The target is small ribosomal subunit protein bS20 from Armatimonadota.

Target sequence: MPNIKSVVKDVKKSRANRLRNVAAKSAIKTFVKKARTAIDSGDAGVTGPAVLQAISVIDKAVERGIIHKNAGARRKSRLMRRAHRSQSQQ

Starting nanobody, numbered sequentially along the chain: QVQLVESGGRLVQTGGSLRLSCAASGDTFSIWVVGWFRQAPGKEREFVAAINWSSGNTYYADSVAGRFTISRDNAKNTVALQMNSLKPEDTAIYYCAALVWDRSGDLSKYWGQGTQVTVSS

This is the structural model for those sequences.
Amino acid sequence: MPNIKSVVKDVKKSRANRLRNVAAKSAIKTFVKKARTAIDSGDAGVTGPAVLQAISVIDKAVERGIIHKNAGARRKSRLMRRAHRSQSQQ
Amino acid sequence: QVQLVESGGRLVQTGGSLRLSCAASGDTFSIWVVGWFRQAPGKEREFVAAINWSSGNTYYADSVAGRFTISRDNAKNTVALQMNSLKPEDTAIYYCAALVWDRSGDLSKYWGQGTQVTVSS
Repeated sequence: MPNIKSVVKDVKKSRANRLRNVAAKSAIKTFVKKARTAIDSGDAGVTGPAVLQAISVIDKAVERGIIHKNAGARRKSRLMRRAHRSQSQQ
Repeated sequence: QVQLVESGGRLVQTGGSLRLSCAASGDTFSIWVVGWFRQAPGKEREFVAAINWSSGNTYYADSVAGRFTISRDNAKNTVALQMNSLKPEDTAIYYCAALVWDRSGDLSKYWGQGTQVTVSS
């Protein structure tokens, strides 16, 4: 006979996980967009910190299993390549 | 390879001050940006402050703006975080992080091991 407390605990855990995943994916979108905007502006002083924040948010999401490591690597690679091109063009 | 070592974390009273240091060693010629992050018990890691290595431009999270100051000493390859007007909510493990261009032109991120800051009521 299933324990009612166990069932309630499972439902709460599932909802908390879903909310956390949505927030993390939203944070990735926000910080990647900020980093891309900083890169495109050409302001080298702003670009570094913005890229650092975006990479850190992506890495945290991969560590927590919210996005697959391959998806994280792909996002970081695109961002880093864009930053590199911006610095090279001067 | 770049290695980062944080130091200076300790127990302080509310309203007190503390200075953290991050020493960079190894192939540090192409450091782009150094920043501080923190992670409180039961919370997600969050950005605190960053400094562009060459320009010296600084950036702060809203929660610490006006209370914390990030600075660098390029001659010693160190970055400091001066923390004033400390509050219990500043209690966390503080991590130094850096973005570094390697000789192949790739960008790498490095983390330190962290230093514990505890602000008592």

All structures and effects on binding below were computed, not measured, and are at best reasonable guesses.

## Design 1: K109→H

The binder's K109, in CDR3, lay against target L52 and I55 and formed a salt bridge with target D59. Replacing it with histidine tightened the predicted hold, and this design became the baseline.

H109 touched target I55 and K76 and hydrogen-bonded to D59 and K76, while binder W111 also bonded to D59. Removing a long, positively charged side chain from the vicinity of target K76 may have outweighed the lost salt bridge.

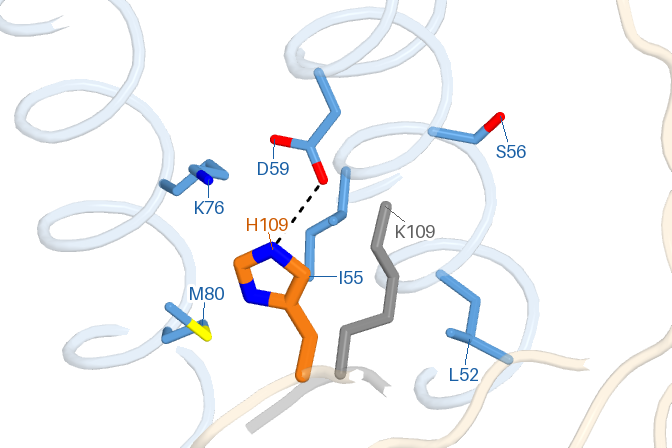
K109→H near target I55, D59 and K76, with the old side chain gray, the new one orange and target residues blue. The close-ups each come from a single predicted structure, whose polar contacts are dashed; only those that persist from model to model count as bonds in the text.

## Design 2: V33→L and A50→S

Binder V33, in CDR1, rested on target G48 and L52, and binder A50, in CDR2, on target P49. Predicted affinity declined from the baseline, and neither replacement was kept.

L33 retained only G48, S50 scarcely reached P49, and binder H109 lost its hydrogen bonds. A longer side chain may have fitted poorly against the helix, or a hydroxyl may have suited the nonpolar proline less than a methyl did.

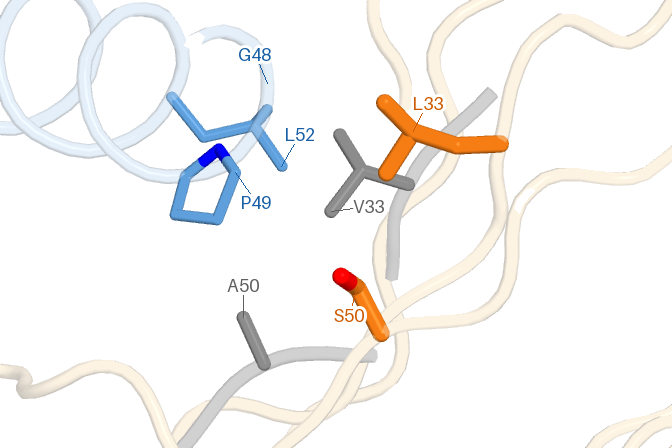
V33→L and A50→S with target G48, P49 and L52.

## Design 3: V33→F and L99→F

Binder V33 met target G48 and L52, while L99, in CDR3, met target V51 and L52. The computed verdict on this pair was a large loss, and the baseline stood.

The model found no reliable binding arrangement. Two added rings may have overcrowded the space around target L52, though the blame could not be divided between them.

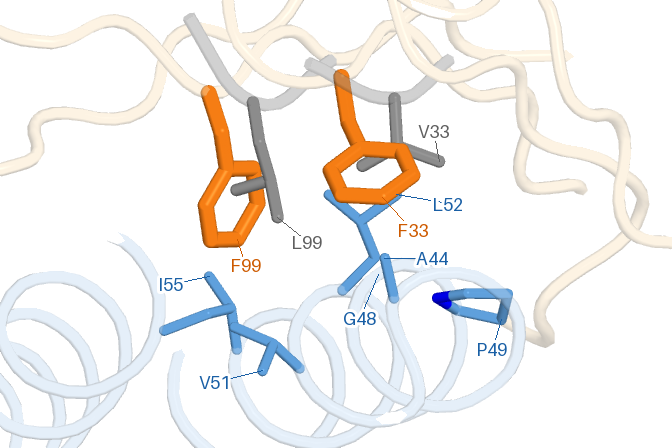
V33→F and L99→F with target G48, P49, V51 and L52.

## Design 4: W32→R

The binder's W32, in CDR1, covered target T47, G48 and A83. With arginine there, predicted affinity fell sharply, and the replacement was dropped.

The binder could no longer be placed with confidence. This patch of small, uncharged target residues probably favored a broad ring over a flexible chain carrying a charge.

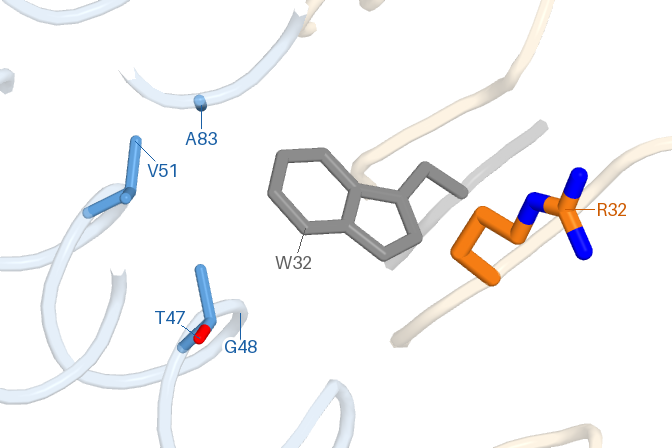
W32→R beside target T47, G48, V51 and A83.

## Design 5: A50→I and Y59→L

In the binder's CDR2, A50 touched target P49, and Y59 lay over target G45, V46 and P49, hydrogen-bonding to the G45 backbone. Following these replacements, the binder was predicted to bind more weakly, and both were discarded.

No dependable complex emerged. Isoleucine may have crowded P49, and leucine could not supply tyrosine's side-chain hydrogen bond, but neither effect was tested alone.

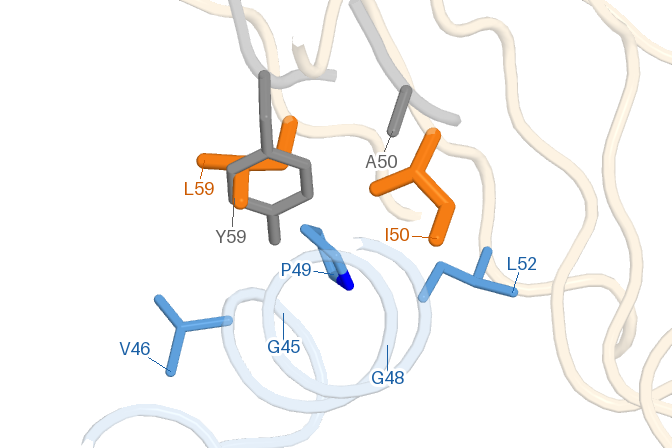
A50→I and Y59→L with target G45, V46 and P49.

## Design 6: W32→Y and L107→Y

Binder W32 contacted target T47, G48 and A83, and L107, in CDR3, contacted target M80. Predicted binding went up greatly, and both tyrosines entered the baseline.

Y32 reached target G48, V51, M80 and Q87, bridging two helical stretches, while Y107 stayed on M80. Binder E44 also regained a salt bridge to target K60 that had been lost in design 1. Two rings around a methionine, whose sulfur interacts well with aromatics, plausibly helped, although the credit belonged to the pair.

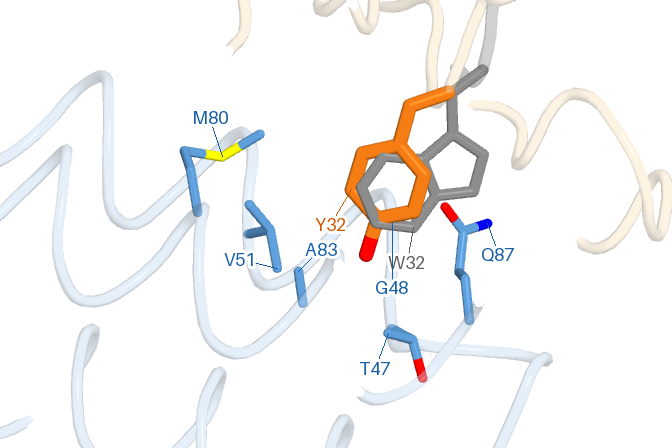
W32→Y among target G48, V51, M80 and Q87.

## Design 7: Y32→F

Binder Y32 sat against target G48, V51, M80 and Q87. Removing its hydroxyl left the predicted hold about as it was, so tyrosine stayed.

F32 kept those neighbors and added target T47 and A83. The ring, rather than the hydroxyl, appeared to do the work.

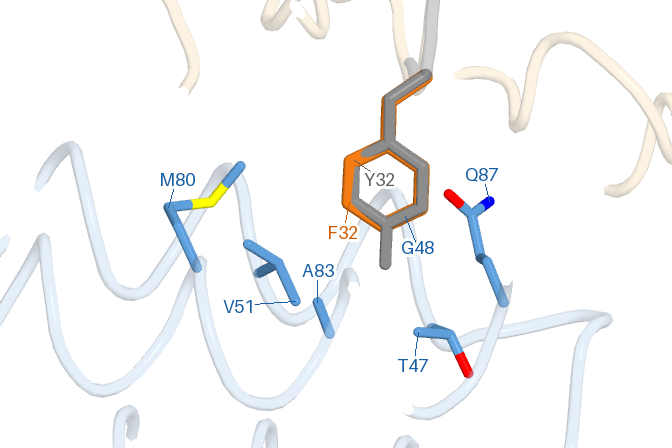
Y32→F among target T47, G48, V51, M80, A83 and Q87.

## Design 8: S55→G

Binder S55, in CDR2, only grazed A44 in a target loop. Predicted affinity improved over the baseline, and glycine was carried forward.

G55 made no consistent target contact, but binder N52 gained a hydrogen bond to the target G48 backbone, binder N57 met target V46, and binder Y32 reached target T47. The salt bridge from binder E44 to target K60 disappeared. Glycine's backbone freedom may have let CDR2 settle more closely on the target.

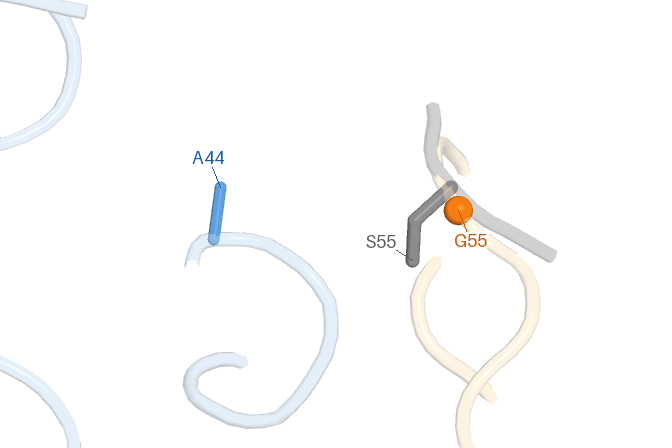
S55→G near target A44.

## Design 9: T58→I

The binder's T58, in CDR2, was barely within reach of target P49. The computed verdict on isoleucine was neutral, and threonine remained.

I58 was just as marginal. Added nonpolar surface presumably offered little where it had almost nothing to cover.

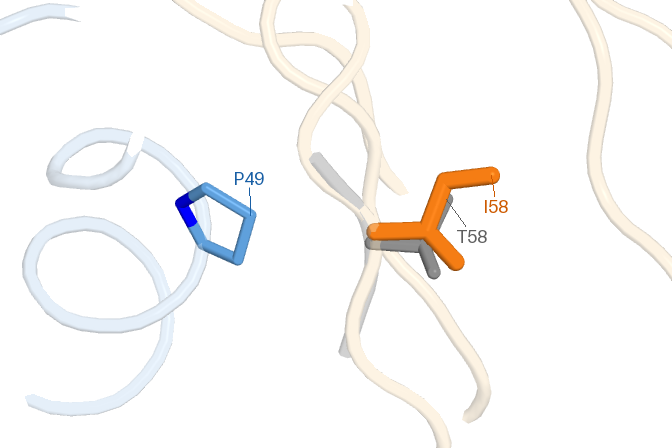
T58→I near target P49.

## Design 10: V33→L and L99→A

Binder V33 rested on target G48, P49 and L52, and binder L99 on target L52 and M80. Predicted affinity dropped steeply, and the baseline was retained.

The model could not settle on a complex. Alanine may have left a cavity beside L52 and M80, while leucine may have been too long for position 33. As in design 3, two residues flanking target L52 had changed together, so their effects could not be separated.

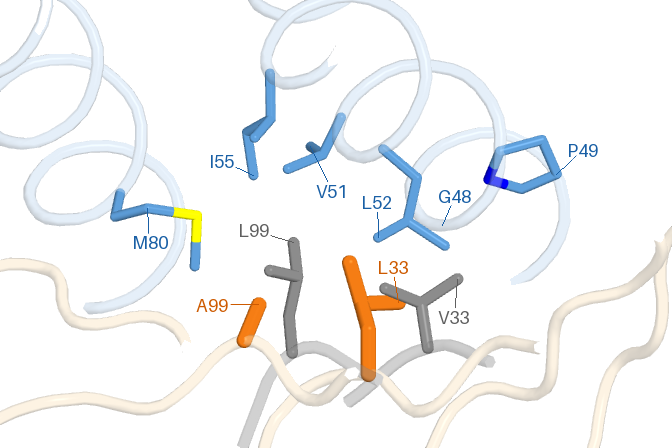
V33→L and L99→A with target G48, P49, L52 and M80.

## Design 11: Y32→S

By now binder Y32 hydrogen-bonded to target T47 and lay against T47, G48, V51, M80, A83 and Q87. With serine, the binder was expected to bind far more weakly, and the replacement was rejected.

No trustworthy placement remained. Serine had a hydroxyl but was presumably much too small to span the two helical stretches.

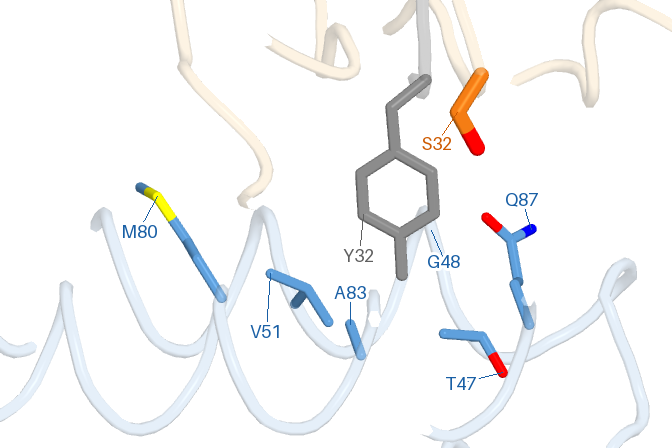
Y32→S with target T47, G48, V51, M80, A83 and Q87.

## Design 12: Y32→H

This design replaced the same binder tyrosine, which spanned from target T47 and V51 to M80 and Q87, with histidine. Predicted binding went far down, and Y32 stayed.

The binding geometry was again uncertain. Tryptophan, tyrosine and phenylalanine had all supported a modelled complex, so histidine's ring was probably too small and polar for this patch.

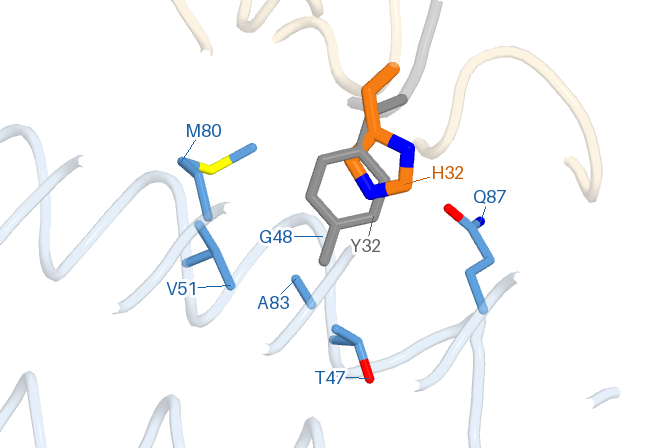
Y32→H with target T47, G48, V51, M80, A83 and Q87.

## Design 13: Y107→D

Binder Y107 leaned on target M80. Aspartate loosened the predicted hold severely and was not adopted.

The model gave no convincing complex. A short, charged side chain was likely a poor cover for methionine, and the nearby positive charge of target K76 evidently did not compensate.

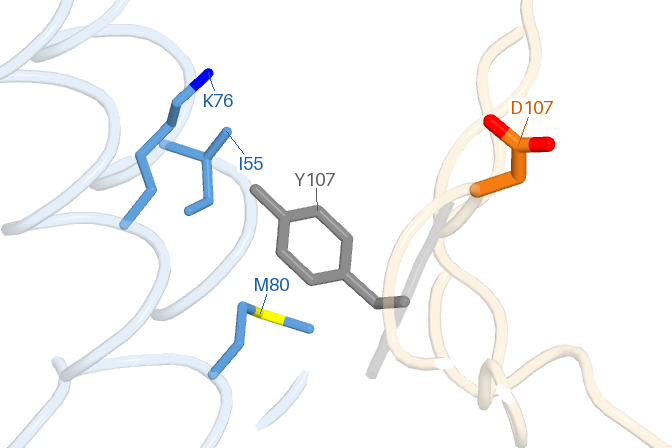
Y107→D laid onto the earlier design's pose, with target I55, K76 and M80.

## Design 14: T58→F

Binder T58 made only glancing contact with target P49. With phenylalanine, predicted affinity showed no real departure from the baseline, which kept threonine.

Even this larger side chain hardly met P49. Together with design 9, that suggested position 58 contributed little to the interface.

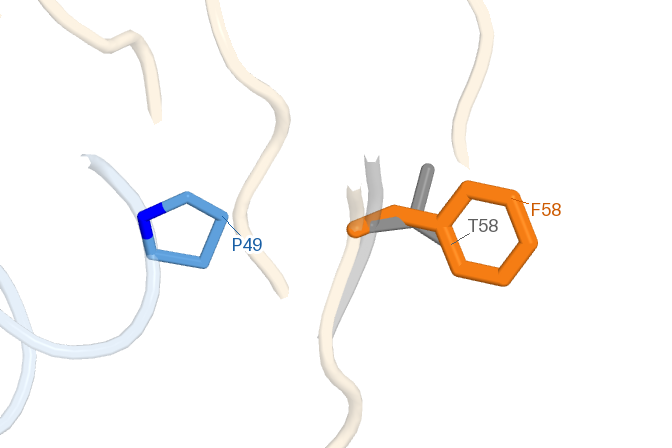
T58→F near target P49.

## Design 15: Y107→I

The binder's Y107 had target M80 as its partner. The computed verdict on isoleucine was a heavy loss, and tyrosine was retained.

I107 still touched M80, and binder L99 and H109 gained contact with target I55, but binder Y32 lost target T47 and A83. Nonpolar character alone was apparently insufficient. The tyrosine ring may have supported the fit around M80, including that of Y32, in a way the branched side chain could not.

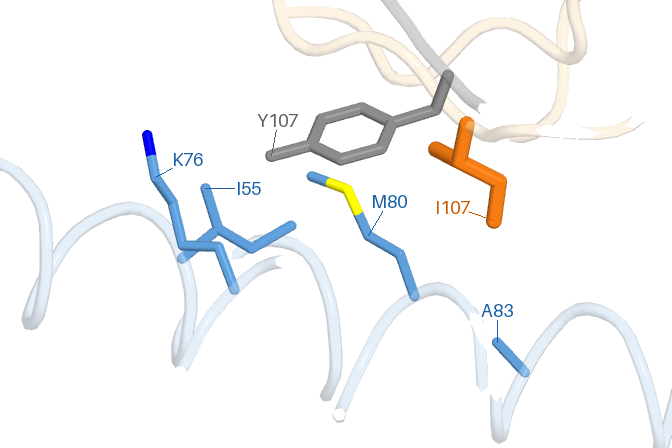
Y107→I with target I55, K76, M80 and A83.

## Design 16: H109→L

In the current baseline, binder H109 only brushed target L52, I55 and D59. Predicted affinity stayed essentially flat with leucine, and histidine was kept.

L109 was equally peripheral, and a backbone hydrogen bond from binder R45 to target K60 was lost. Histidine's earlier hydrogen bonds were evidently not needed at this stage, consistent with design 1 having benefited from the removal of lysine.

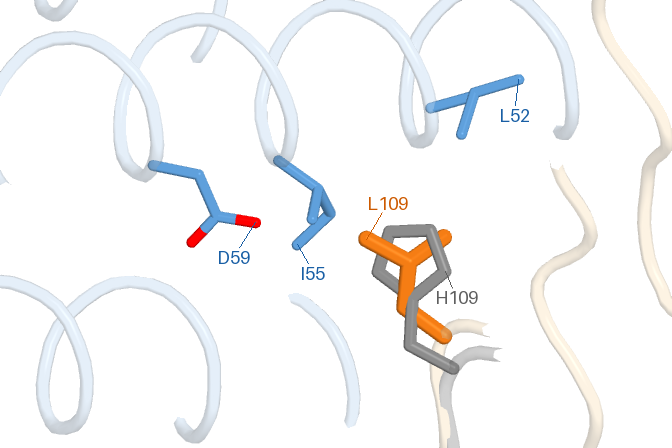
H109→L near target L52, I55 and D59.

## Design 17: Y59→D and G105→L

Binder Y59 lay on target P49 and Q53, while G105, in CDR3, hardly reached target H84. Following both replacements, the binder was predicted to bind about as strongly as before, and the baseline was unchanged.

The binder's new D59 kept P49 and hydrogen-bonded to Q53, L105 touched H84, and binder Y32 lost target A83. Both positions may have been tolerant, or a gain at one may have masked a loss at the other.

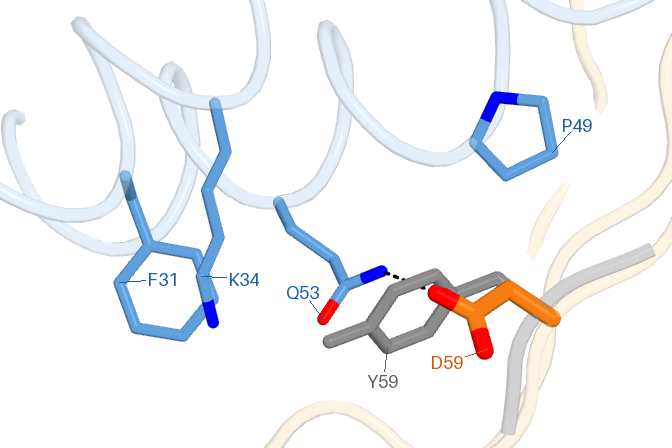
Y59→D with target K34, P49 and Q53.

## Design 18: N52→Y

Binder N52, in CDR2, hydrogen-bonded to the backbone of target A44 and G48 and touched G45 and P49. Predicted binding went down drastically with tyrosine, and asparagine stayed.

The complex could not be modelled with confidence. A compact amide suited the backbone where the target's loop entered a helix, and a bulky ring probably could neither fit there nor reproduce those bonds.

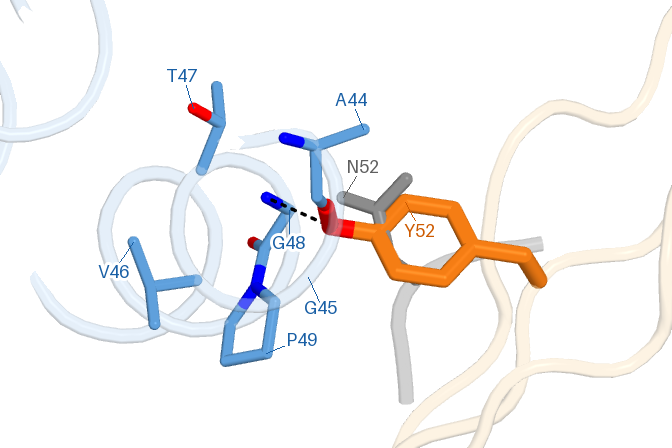
N52→Y with target A44, G45, G48 and P49.

## Design 19: G35→V

Binder G35, in CDR1, sat at the edge of contact with target L52. Valine left the predicted hold much looser and was not kept.

V35 touched target P49 and L52, but the binder shifted, and its Y32 gave up target T47 and G48 for A44. The space left by glycine had probably allowed the target helix to seat closely, so new contacts came at the cost of the overall fit.

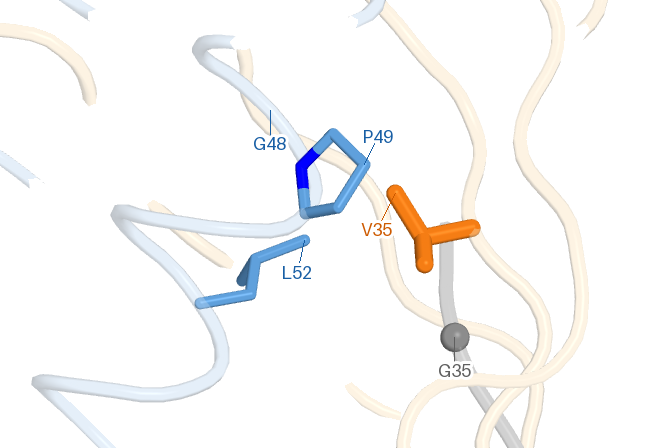
G35→V with target G48, P49 and L52.

## The final design

The best was design 8, carrying K109→H, W32→Y, L107→Y and S55→G. It was predicted to bind far better than the starting nanobody, and its interface was modelled with confidence.

Final sequence: QVQLVESGGRLVQTGGSLRLSCAASGDTFSIYVVGWFRQAPGKEREFVAAINWSGGNTYYADSVAGRFTISRDNAKNTVALQMNSLKPEDTAIYYCAALVWDRSGDYSHYWGQGTQVTVSS

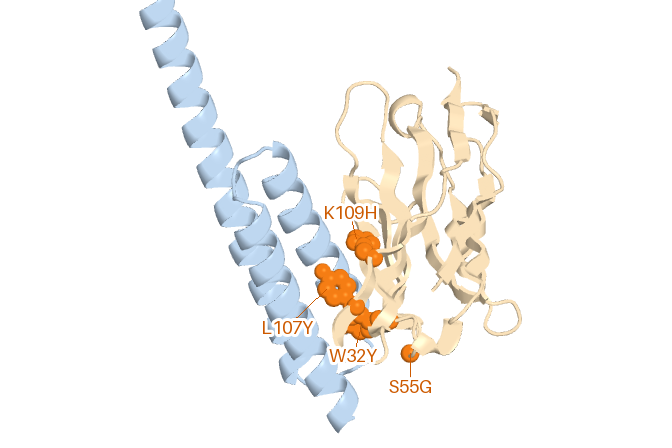
The final complex, with the target pale blue, the binder pale orange and side chains that differ from the start as orange spheres.

## What the target wanted

Above all, the predictions favored covering the largely nonpolar surface from target G48, V51 and L52 across to M80 and A83. Binder position 32 needed a large, mostly nonpolar ring: tyrosine and phenylalanine served equally, while serine, histidine and arginine were strongly disfavored. Position 107 favored tyrosine on target M80 over aspartate or isoleucine. Binder W101, never varied, completed this patch and hydrogen-bonded to target Q87.

Around target P49 and L52, the predictions favored the existing fit of binder V33, G35, A50 and L99. Every design that altered them fared worse, although only G35 was tested alone. In CDR2, they favored N52 for its bonds to the target backbone and glycine at 55, probably for flexibility. Framework residues F37, E44, R45 and F47, also never varied, extended the interface along the target helix to K60 and R64.

Binder position 58 tolerated larger nonpolar side chains without benefit. Position 109 favored histidine over lysine and later accepted leucine, while 59 and 105 tolerated one joint change. The predictions argued against adding bulk at 35 or 52, placing charge at 32 or 107, and treating a new contact as a gain when it displaced the ring at 32.